# A nanobody against a DUF3703 domain-containing protein

The starting design is a 119-residue nanobody (VHH) that sits against the helices of its target, a DUF3703 domain-containing protein from Gammaproteobacteria.

Starting nanobody: QVKLQESGGGLVQPGESLTLSCAVSVRVSDFNKTGWYRQAPGKQREMVASILQTDVTDYLDSVKGRFTVSRDNTKNTVKLQMNSLKPEDTAIYYCNAATYSYRSDSSYWGQGTQVTVSS

Target: MNKKQQQGYDLYYRSAKKNLKKGNYQQAMTDLGYCHILSKNSYLQHLKIHWRMLLVGFKNGNLKEVRVQMFRCFMAFATAPMLAGTQPNGNPGDSNHGFFDKLTIPEILQEYF

Structure prediction before any mutation:
Amino acid sequence: MNKKQQQGYDLYYRSAKKNLKKGNYQQAMTDLGYCHILSKNSYLQHLKIHWRMLLVGFKNGNLKEVRVQMFRCFMAFATAPMLAGTQPNGNPGDSNHGFFDKLTIPEILQEYF
Amino acid sequence: QVKLQESGGGLVQPGESLTLSCAVSVRVSDFNKTGWYRQAPGKQREMVASILQTDVTDYLDSVKGRFTVSRDNTKNTVKLQMNSLKPEDTAIYYCNAATYSYRSDSSYWGQGTQVTVSS
Repeated sequence: MNKKQQQGYDLYYRSAKKNLKKGNYQQAMTDLGYCHILSKNSYLQHLKIHWRMLLVGFKNGNLKEVRVQMFRCFMAFATAPMLAGTQPNGNPGDSNHGFFDKLTIPEILQEYF
Repeated sequence: QVKLQESGGGLVQPGESLTLSCAVSVRVSDFNKTGWYRQAPGKQREMVASILQTDVTDYLDSVKGRFTVSRDNTKNTVKLQMNSLKPEDTAIYYCNAATYSYRSDSSYWGQGTQVTVSS
């Protein structure tokens, strides 16, 4: 990640932790989706975001999110960088988006690229 | 229609303080991110300070420790307290508010307020 991407990642990661602490699970997932978009070229930070999404799904009782994030943690770990950090896009990485979905980068994140 | 109106700009001496205020015509708590940008003549607009819905803040490195952003959800305002002002802080300051929703991403800007720090 470049400096701008790191700045945005740190901002939304702190926000996600606050939302999780308050039980605002949907907002925590939105913040983590932004972190996912910003960390596409960073294997360890990308994997950390999927672990955090798993935690949020577990605390929210969202079994779909838990299953999807367990799979995506495994895929990220097993397939290493070949899947991480490639082409773009605004896919937040949550269970409501397909693994291969291509989305435009949200306007709120454009200043970090 | 969402409207942002800045106030509080002016001419000050180095080391002095100003408080910028941004009145928002709708619930400011509905925005994911609000904050302040600035643009000096001949330069690109840059983020000065941002505050998220969660009250997490971020600052341009050169203003850290001198500037403080805050949001008042009751008064629907966003404020920027600028202390220890330097000539390099001279710019037009813009209020910005942005939201992400299921149906739209939206970003709104004020008209700007001039801040001039004499040398």

Residues are numbered sequentially along each chain, not by an antibody scheme. All structures here are predictions, and effects on binding are computed from their interfaces rather than measured.

The binder's CDR2 runs along the target's N-terminal helix. Binder L52 rests against target L11 and Y12, and binder V56 lies among target L11, R14, S15 and K18. Around these nonpolar side chains, binder T54, the T57 backbone and D58 hydrogen-bond to target S15, R14 and Q7, respectively. Framework residue D61 forms a salt bridge with target K3.

A second patch lies near the target's C-terminus. There, K33 of CDR1 leans on target I108, pairs with the charge of E111 and hydrogen-bonds to Y112. Framework residue Y37 also hydrogen-bonds to target E111.

Each mutant is made from the reference, meaning the best design so far, and compared with it. The starting design is the initial reference.

## 1. S101N

S101N leaves predicted binding essentially unchanged. Neither serine nor asparagine keeps a steady contact with the target from this CDR3 position, so exchanging one small polar side chain for another probably has little to act on. The swap is not kept.

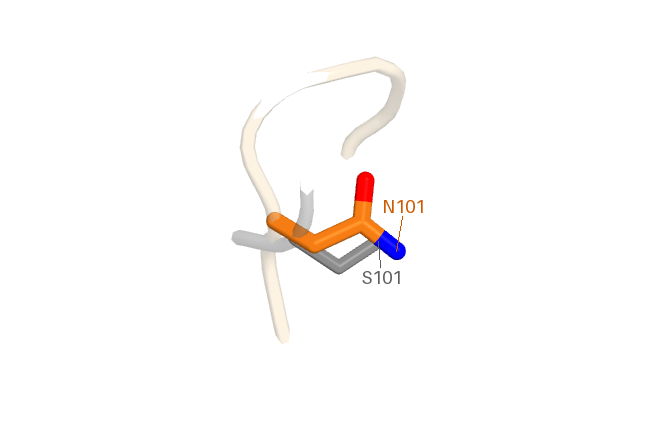
Binder swap S101N, with the old side chain in gray and the new one in orange; target residues, blue in close-ups, are too distant to appear. Here and below, any dashes link polar atoms that lie close in one sampled model; a bond that most other predictions lack is treated as absent in the text.

## 2. S107A

With S107A, predicted binding stays about the same. The CDR3 serine only grazes target E107, and alanine, which lacks the hydroxyl, has no lasting contact. Elsewhere in the loop, binder Y102 settles against target T30 without evident benefit. The reference keeps S107.

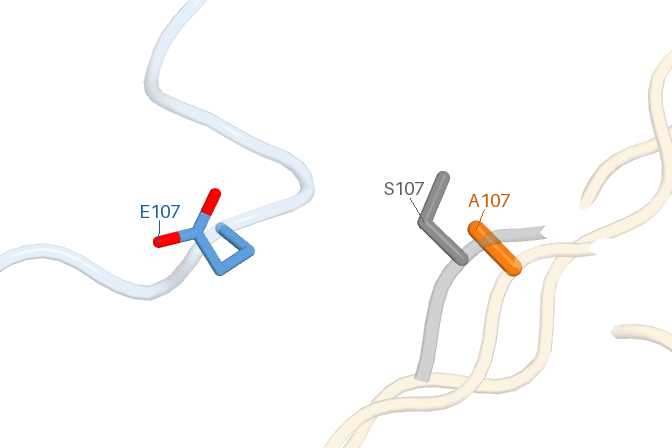
Binder swap S107A beside target E107.

## 3. L52R+Q53H+S107R

Predicted binding is greatly reduced by L52R+Q53H+S107R, and the mutant is dropped. In the reference, binder L52 covers target L11 and Y12, its CDR2 neighbor Q53 has no steady partner, and binder S107 just brushes target E107. The mutant cannot be placed reliably on the target, so its contacts are unknown. Putting a long, charged arginine against a hydrophobic patch makes L52R a plausible cause, although it is not separated from the other swaps.

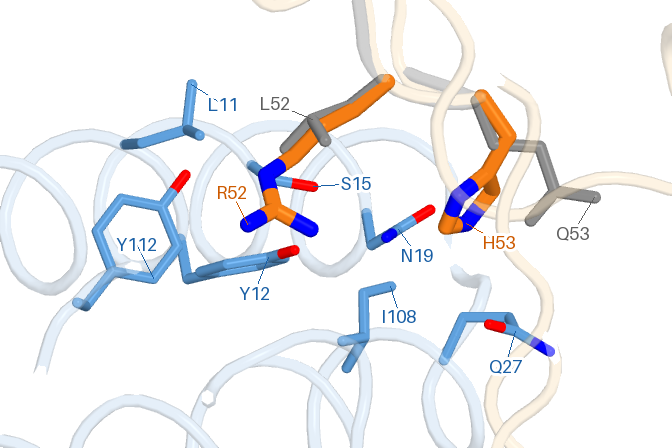
Binder swaps L52R+Q53H, overlaid on the reference pose, with target L11, Y12, S15, N19, Q27, I108 and Y112.

## 4. D58W

D58W sharply reduces predicted binding. The CDR2 aspartate hydrogen-bonds to target Q7 and fits against Q7 and L11, whereas the tryptophan mutant has no dependable binding pose. An indole ring is much larger and cannot accept hydrogen bonds as a carboxylate does, so crowding, loss of the polar contact or both may be responsible. D58 stays.

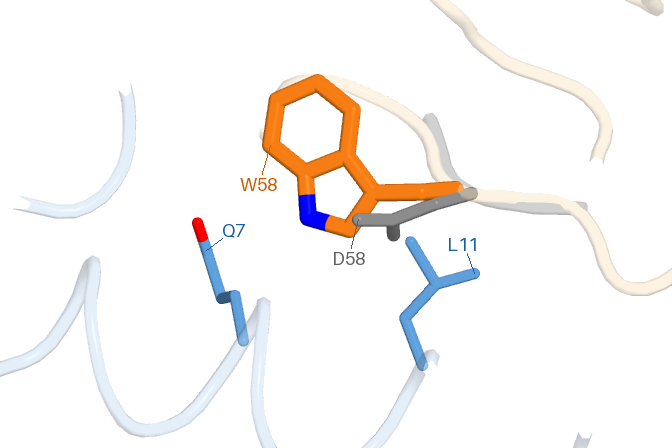
Binder swap D58W with target Q7 and L11.

## 5. Y100F

After Y100F, predicted binding is effectively unchanged. The CDR3 tyrosine makes only glancing contact with target Y34, while phenylalanine packs against both Y34 and I108. The backbone of binder T54 also gains a hydrogen bond to target K18. A ring without the hydroxyl seems well matched to its hydrophobic neighbors, but the added contacts bring no clear advantage, and the swap is set aside.

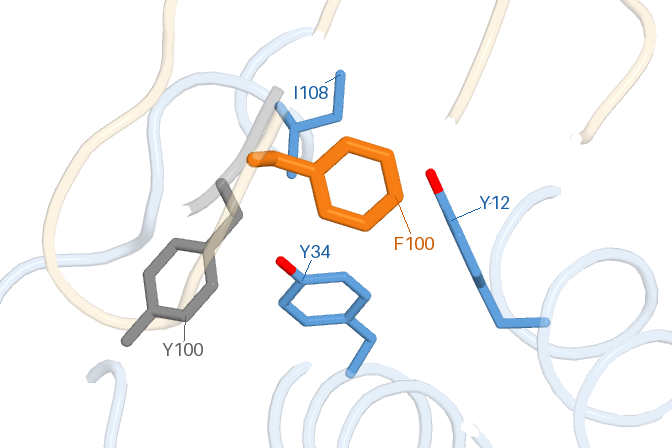
Binder swap Y100F among target Y12, Y34 and I108.

## 6. T54E+V56Y+A98G

The combination T54E+V56Y+A98G greatly reduces predicted binding and is discarded. In the reference, binder T54 hydrogen-bonds to target S15, binder V56 nestles against the same helix, and A98 in CDR3 lightly touches target I108. No trustworthy pose emerges for the mutant. Glutamate and tyrosine may be too large for the close approach of CDR2, and glycine may loosen the base of CDR3, but these effects cannot be told apart.

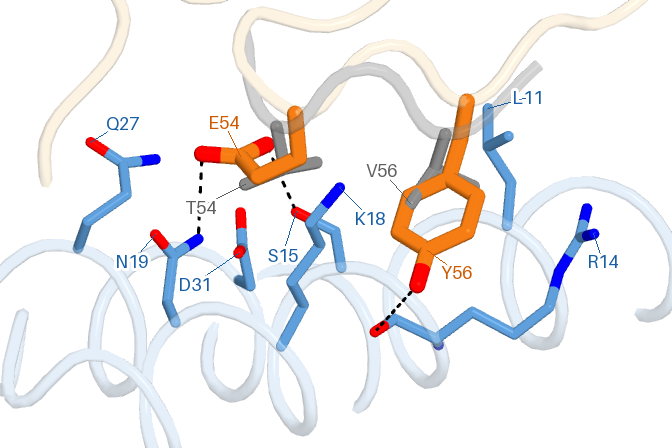
Binder swaps T54E+V56Y with nearby target residues, including L11, R14, S15 and K18.

## 7. V56T+D58S+Y59K

For V56T+D58S+Y59K, all in CDR2, predicted binding is reduced. Binder T56 still meets target L11 and R14 but loses the valine's contacts with S15 and K18. Binder S58 retains contact with target L11 and gives up the aspartate's hydrogen bond to Q7. Binder K59 bonds to target Q7 through its backbone, where tyrosine had only a marginal contact.

A more polar residue at 56 and a shorter one at 58 plausibly loosen the fit along the helix, though no single swap can be blamed. The reference stands.

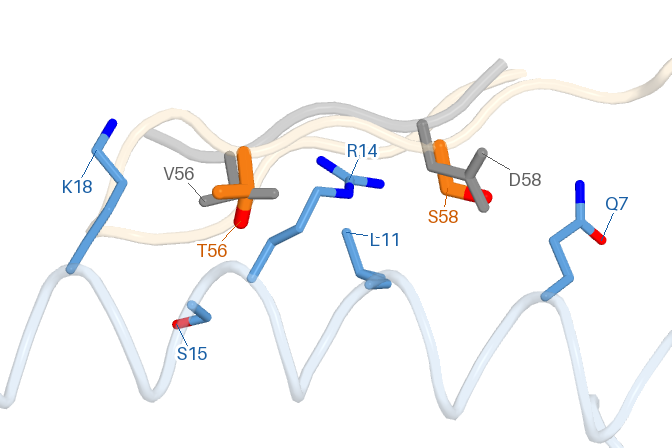
Binder swaps V56T+D58S against target Q7, L11, R14, S15 and K18.

## 8. Y100D

Y100D makes no appreciable difference to predicted binding. Aspartate lies against target Y34, which tyrosine only skimmed. Nearby, binder Y102 gains packing with target T30 and Y34 and a hydrogen bond to the T30 backbone. Since both phenylalanine and aspartate are tolerated, the starting design does not appear to depend on a ring at 100. The swap is not carried forward.

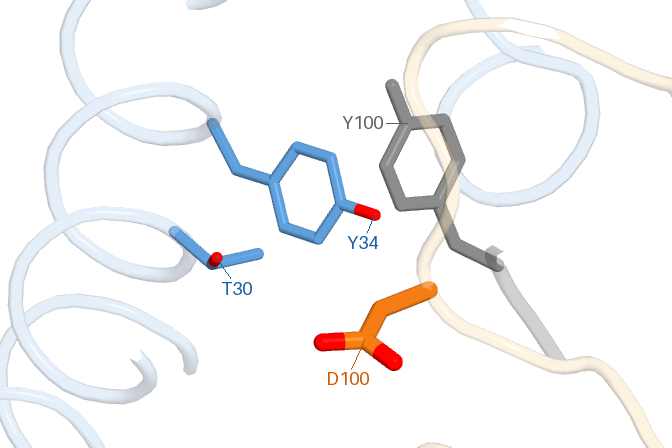
Binder swap Y100D near target T30 and Y34.

## 9. S106P

Predicted binding holds roughly level with S106P. This CDR3 position has no stable target contact as either serine or proline. Proline restricts the backbone, which may explain why binder Y102 now rests on target T30 and hydrogen-bonds to the backbones of M29 and T30. These contacts yield no clear gain, so serine is retained.

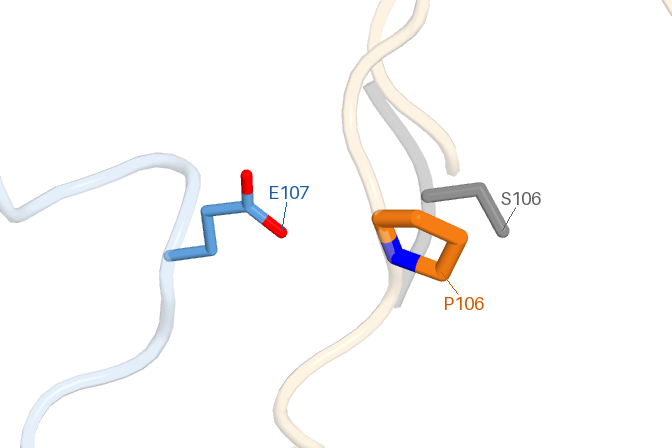
Binder swap S106P near target E107.

## 10. S106A

S106A also leaves predicted binding about where it was. Alanine, like serine, makes no persistent contact with the target, which suggests that the hydroxyl at this CDR3 position is dispensable. The reference remains the starting design.

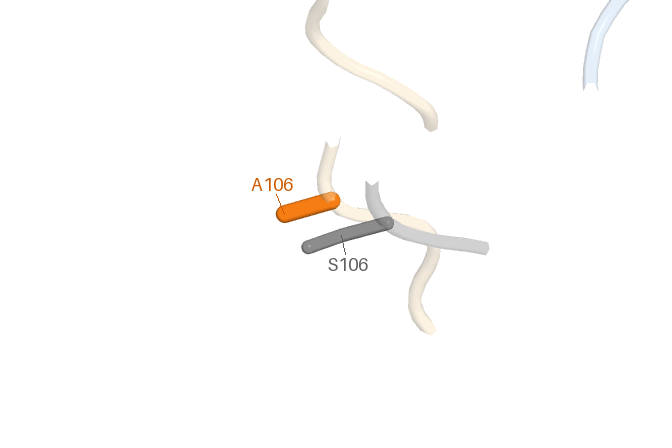
Binder swap S106A, with no target residue near enough to show.

## 11. S106N

With S106N, predicted binding is practically unchanged, and the swap is not adopted. The larger amide finds no steady partner on the target, just as serine finds none. Over in CDR2, a hydrogen bond appears between the backbone of binder T54 and target K18, with no obvious link to the swap.

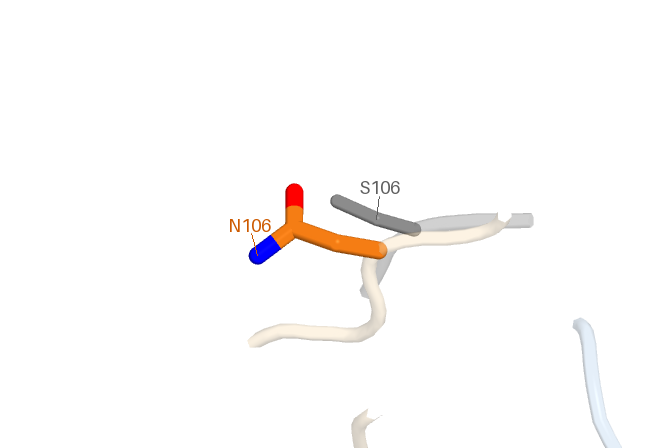
Binder swap S106N, with no target residue within drawing range.

## 12. V56I+Y59E+D105A

Together, V56I+Y59E+D105A leave predicted binding largely unchanged. In CDR2, isoleucine keeps the valine's contacts with target L11, R14 and S15 but not K18, and the E59 backbone hydrogen-bonds to target Q7. In CDR3, alanine loses the aspartate's faint contacts with target P106 and E107. Binder D58 gains a hydrogen bond to target Y112, while binder T57 loses its backbone bond to target R14.

Isoleucine probably fits because it is branched and nonpolar like valine, although gains and losses could also be cancelling. None of the swaps is kept.

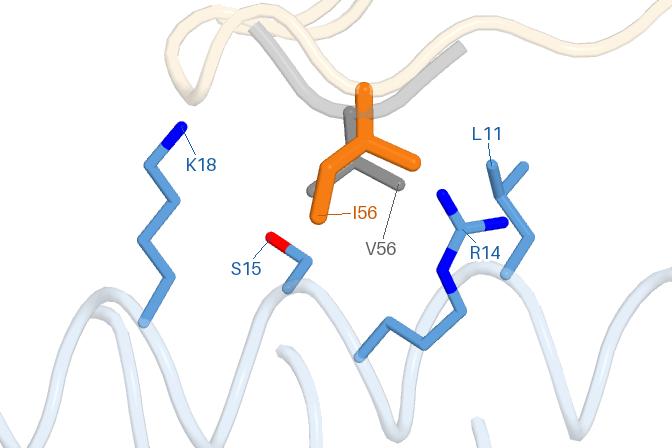
Binder swap V56I against target L11, R14, S15 and K18.

## 13. N32S

N32S is roughly neutral for predicted binding. The CDR1 asparagine scarcely reaches target I108, and the shorter serine has no regular contact. So slight an interaction probably contributes little, and the reference keeps N32.

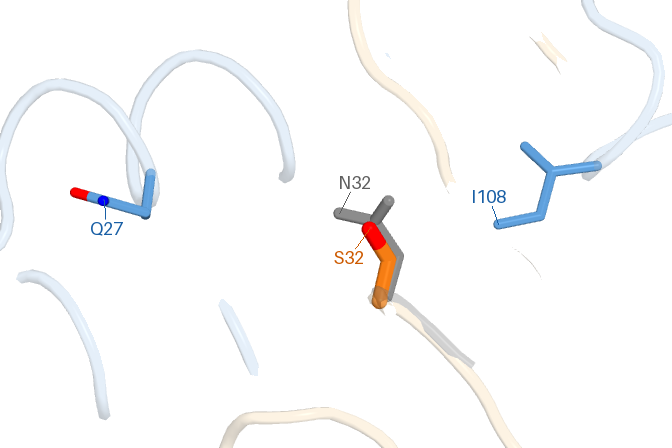
Binder swap N32S with target Q27 and I108.

## 14. T57S+Y59F+S106I

Predicted binding is much the same for T57S+Y59F+S106I. Binder S57 preserves the backbone hydrogen bond to target R14, and binder F59 forms one to target Q7, which tyrosine only grazed. Binder position 106 still has no steady contact. The tolerance at 57 and 59 makes sense if these CDR2 positions work mainly through their backbones. The mutant does not replace the reference.

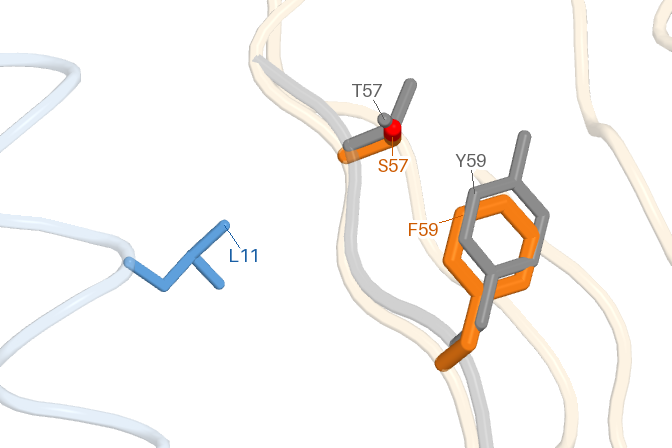
Binder swaps T57S+Y59F near target L11.

## 15. S107Y

S107Y produces no clear change in predicted binding. Where the CDR3 serine hardly meets target E107, tyrosine lies across E107 and I108 and hydrogen-bonds to their backbones. The contacts do not explain why this broader footprint fails to help. The swap is left out.

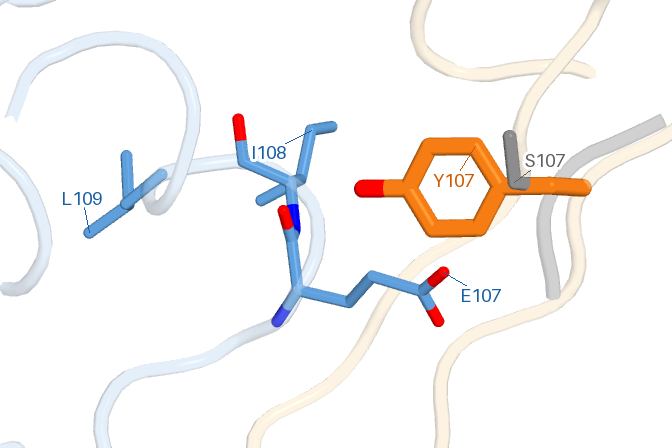
Binder swap S107Y beside target E107, I108 and L109.

## 16. K33R+D105S+S107Q

Predicted binding is improved by K33R+D105S+S107Q, which becomes the reference. In CDR1, arginine preserves the salt bridge with target E111. It hydrogen-bonds to target Y12 and the I108 backbone, replacing the lysine's packing against I108 and its bond to Y112. In CDR3, S105 and Q107 both rest against target I108, where the old residues made only fleeting contacts nearby. Binder N32 also gains a hydrogen bond to target Q27.

Arginine's broad guanidinium group may help by linking two target helices, and removing binder D105 may ease repulsion from target E107. The swaps arrive together, so the gain belongs to the set.

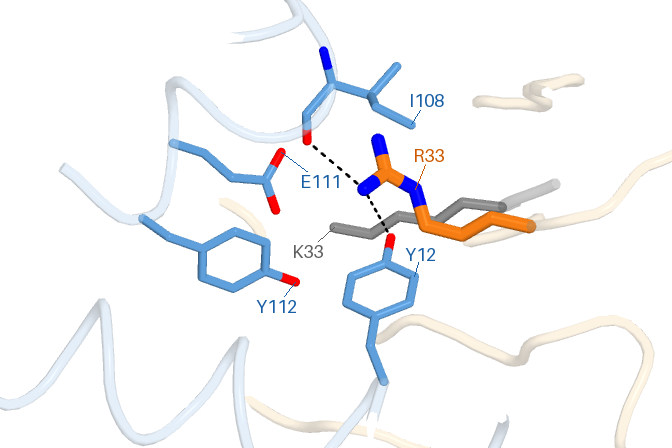
Binder swap K33R among target Y12, I108, E111 and Y112.

## 17. Y102L

Y102L improves predicted binding over the new reference and is carried forward. In that reference, the CDR3 tyrosine lies against target loop residues N96 and H97. Leucine instead sits between target M29 and T30 on a helix and P92 and D94 on the loop. A compact aliphatic side chain probably suits the nonpolar surfaces of methionine and proline better than a long phenol does. As the only swap, it can be credited with the gain.

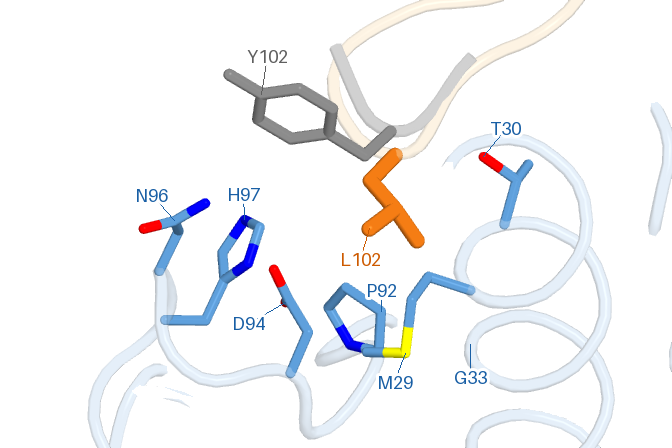
Binder swap Y102L with target M29, T30, G33, P92, D94, N96 and H97.

## 18. L102Y+R103S+Q107S

With L102Y+R103S+Q107S, all in CDR3, predicted binding is reduced. The restored tyrosine touches target M29, D94 and H97 but lacks the leucine's contacts with T30 and P92. Binder position 107 loses its hold on target I108, as does the unaltered binder S105. Position 103 has no steady contact as arginine or serine. The loss agrees with the preference for leucine at 102, though the other swaps may contribute. None is kept.

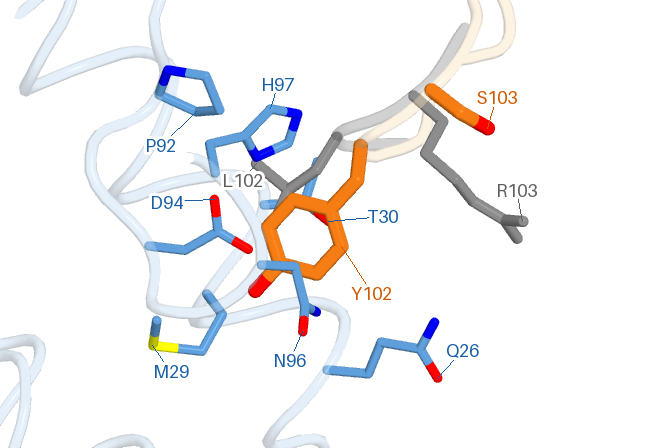
Binder swaps L102Y+R103S with target residues including M29, T30, P92, D94 and H97.

## The final design

The best design overall is mutant 17, which carries K33R+Y102L+D105S+S107Q. Its predicted binding is greatly improved over the start, and its interface is modelled with confidence.

Final nanobody: QVKLQESGGGLVQPGESLTLSCAVSVRVSDFNRTGWYRQAPGKQREMVASILQTDVTDYLDSVKGRFTVSRDNTKNTVKLQMNSLKPEDTAIYYCNAATYSLRSSSQYWGQGTQVTVSS

CDR2 keeps its original sequence and its place on the N-terminal helix. Binder R33 hydrogen-bonds to target Y12 and the I108 backbone, though its salt bridge with E111 does not appear in this model. Binder Y100 now packs against target Y12, T30, Y34 and I108.

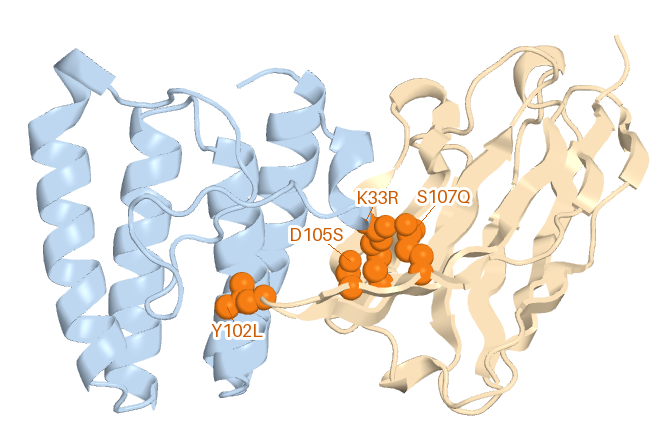
The final complex, with the target in pale blue, the binder in pale orange and side chains that differ from the start as orange spheres.

## What this target wants from a binder

Along the target's N-terminal helix, the predictions favor modestly sized hydrophobic residues flanked by polar ones. Binder L52 and V56 cover the surface around target L11, with isoleucine apparently acceptable at 56. Binder T54, D58 and D61 supply partners for target S15, Q7 and K3, while binder positions 57 and 59 bond through their backbones and allow some variety.

Around target I108, the favored set is binder R33, S105 and Q107, with binder Y37 holding target E111. At binder position 102, leucine is preferred to tyrosine for the site lined by target M29, T30, P92 and D94.

The predictions argue against tryptophan at binder position 58. On the less direct evidence of combined swaps, they also discourage charge at 52 or 54, a bulky or polar residue at 56, and serine at 58. The single swaps tried at binder positions 32, 100, 101, 106 and 107 make little difference to the starting design, even when they add contacts, so extra contacts alone are a poor guide to predicted binding.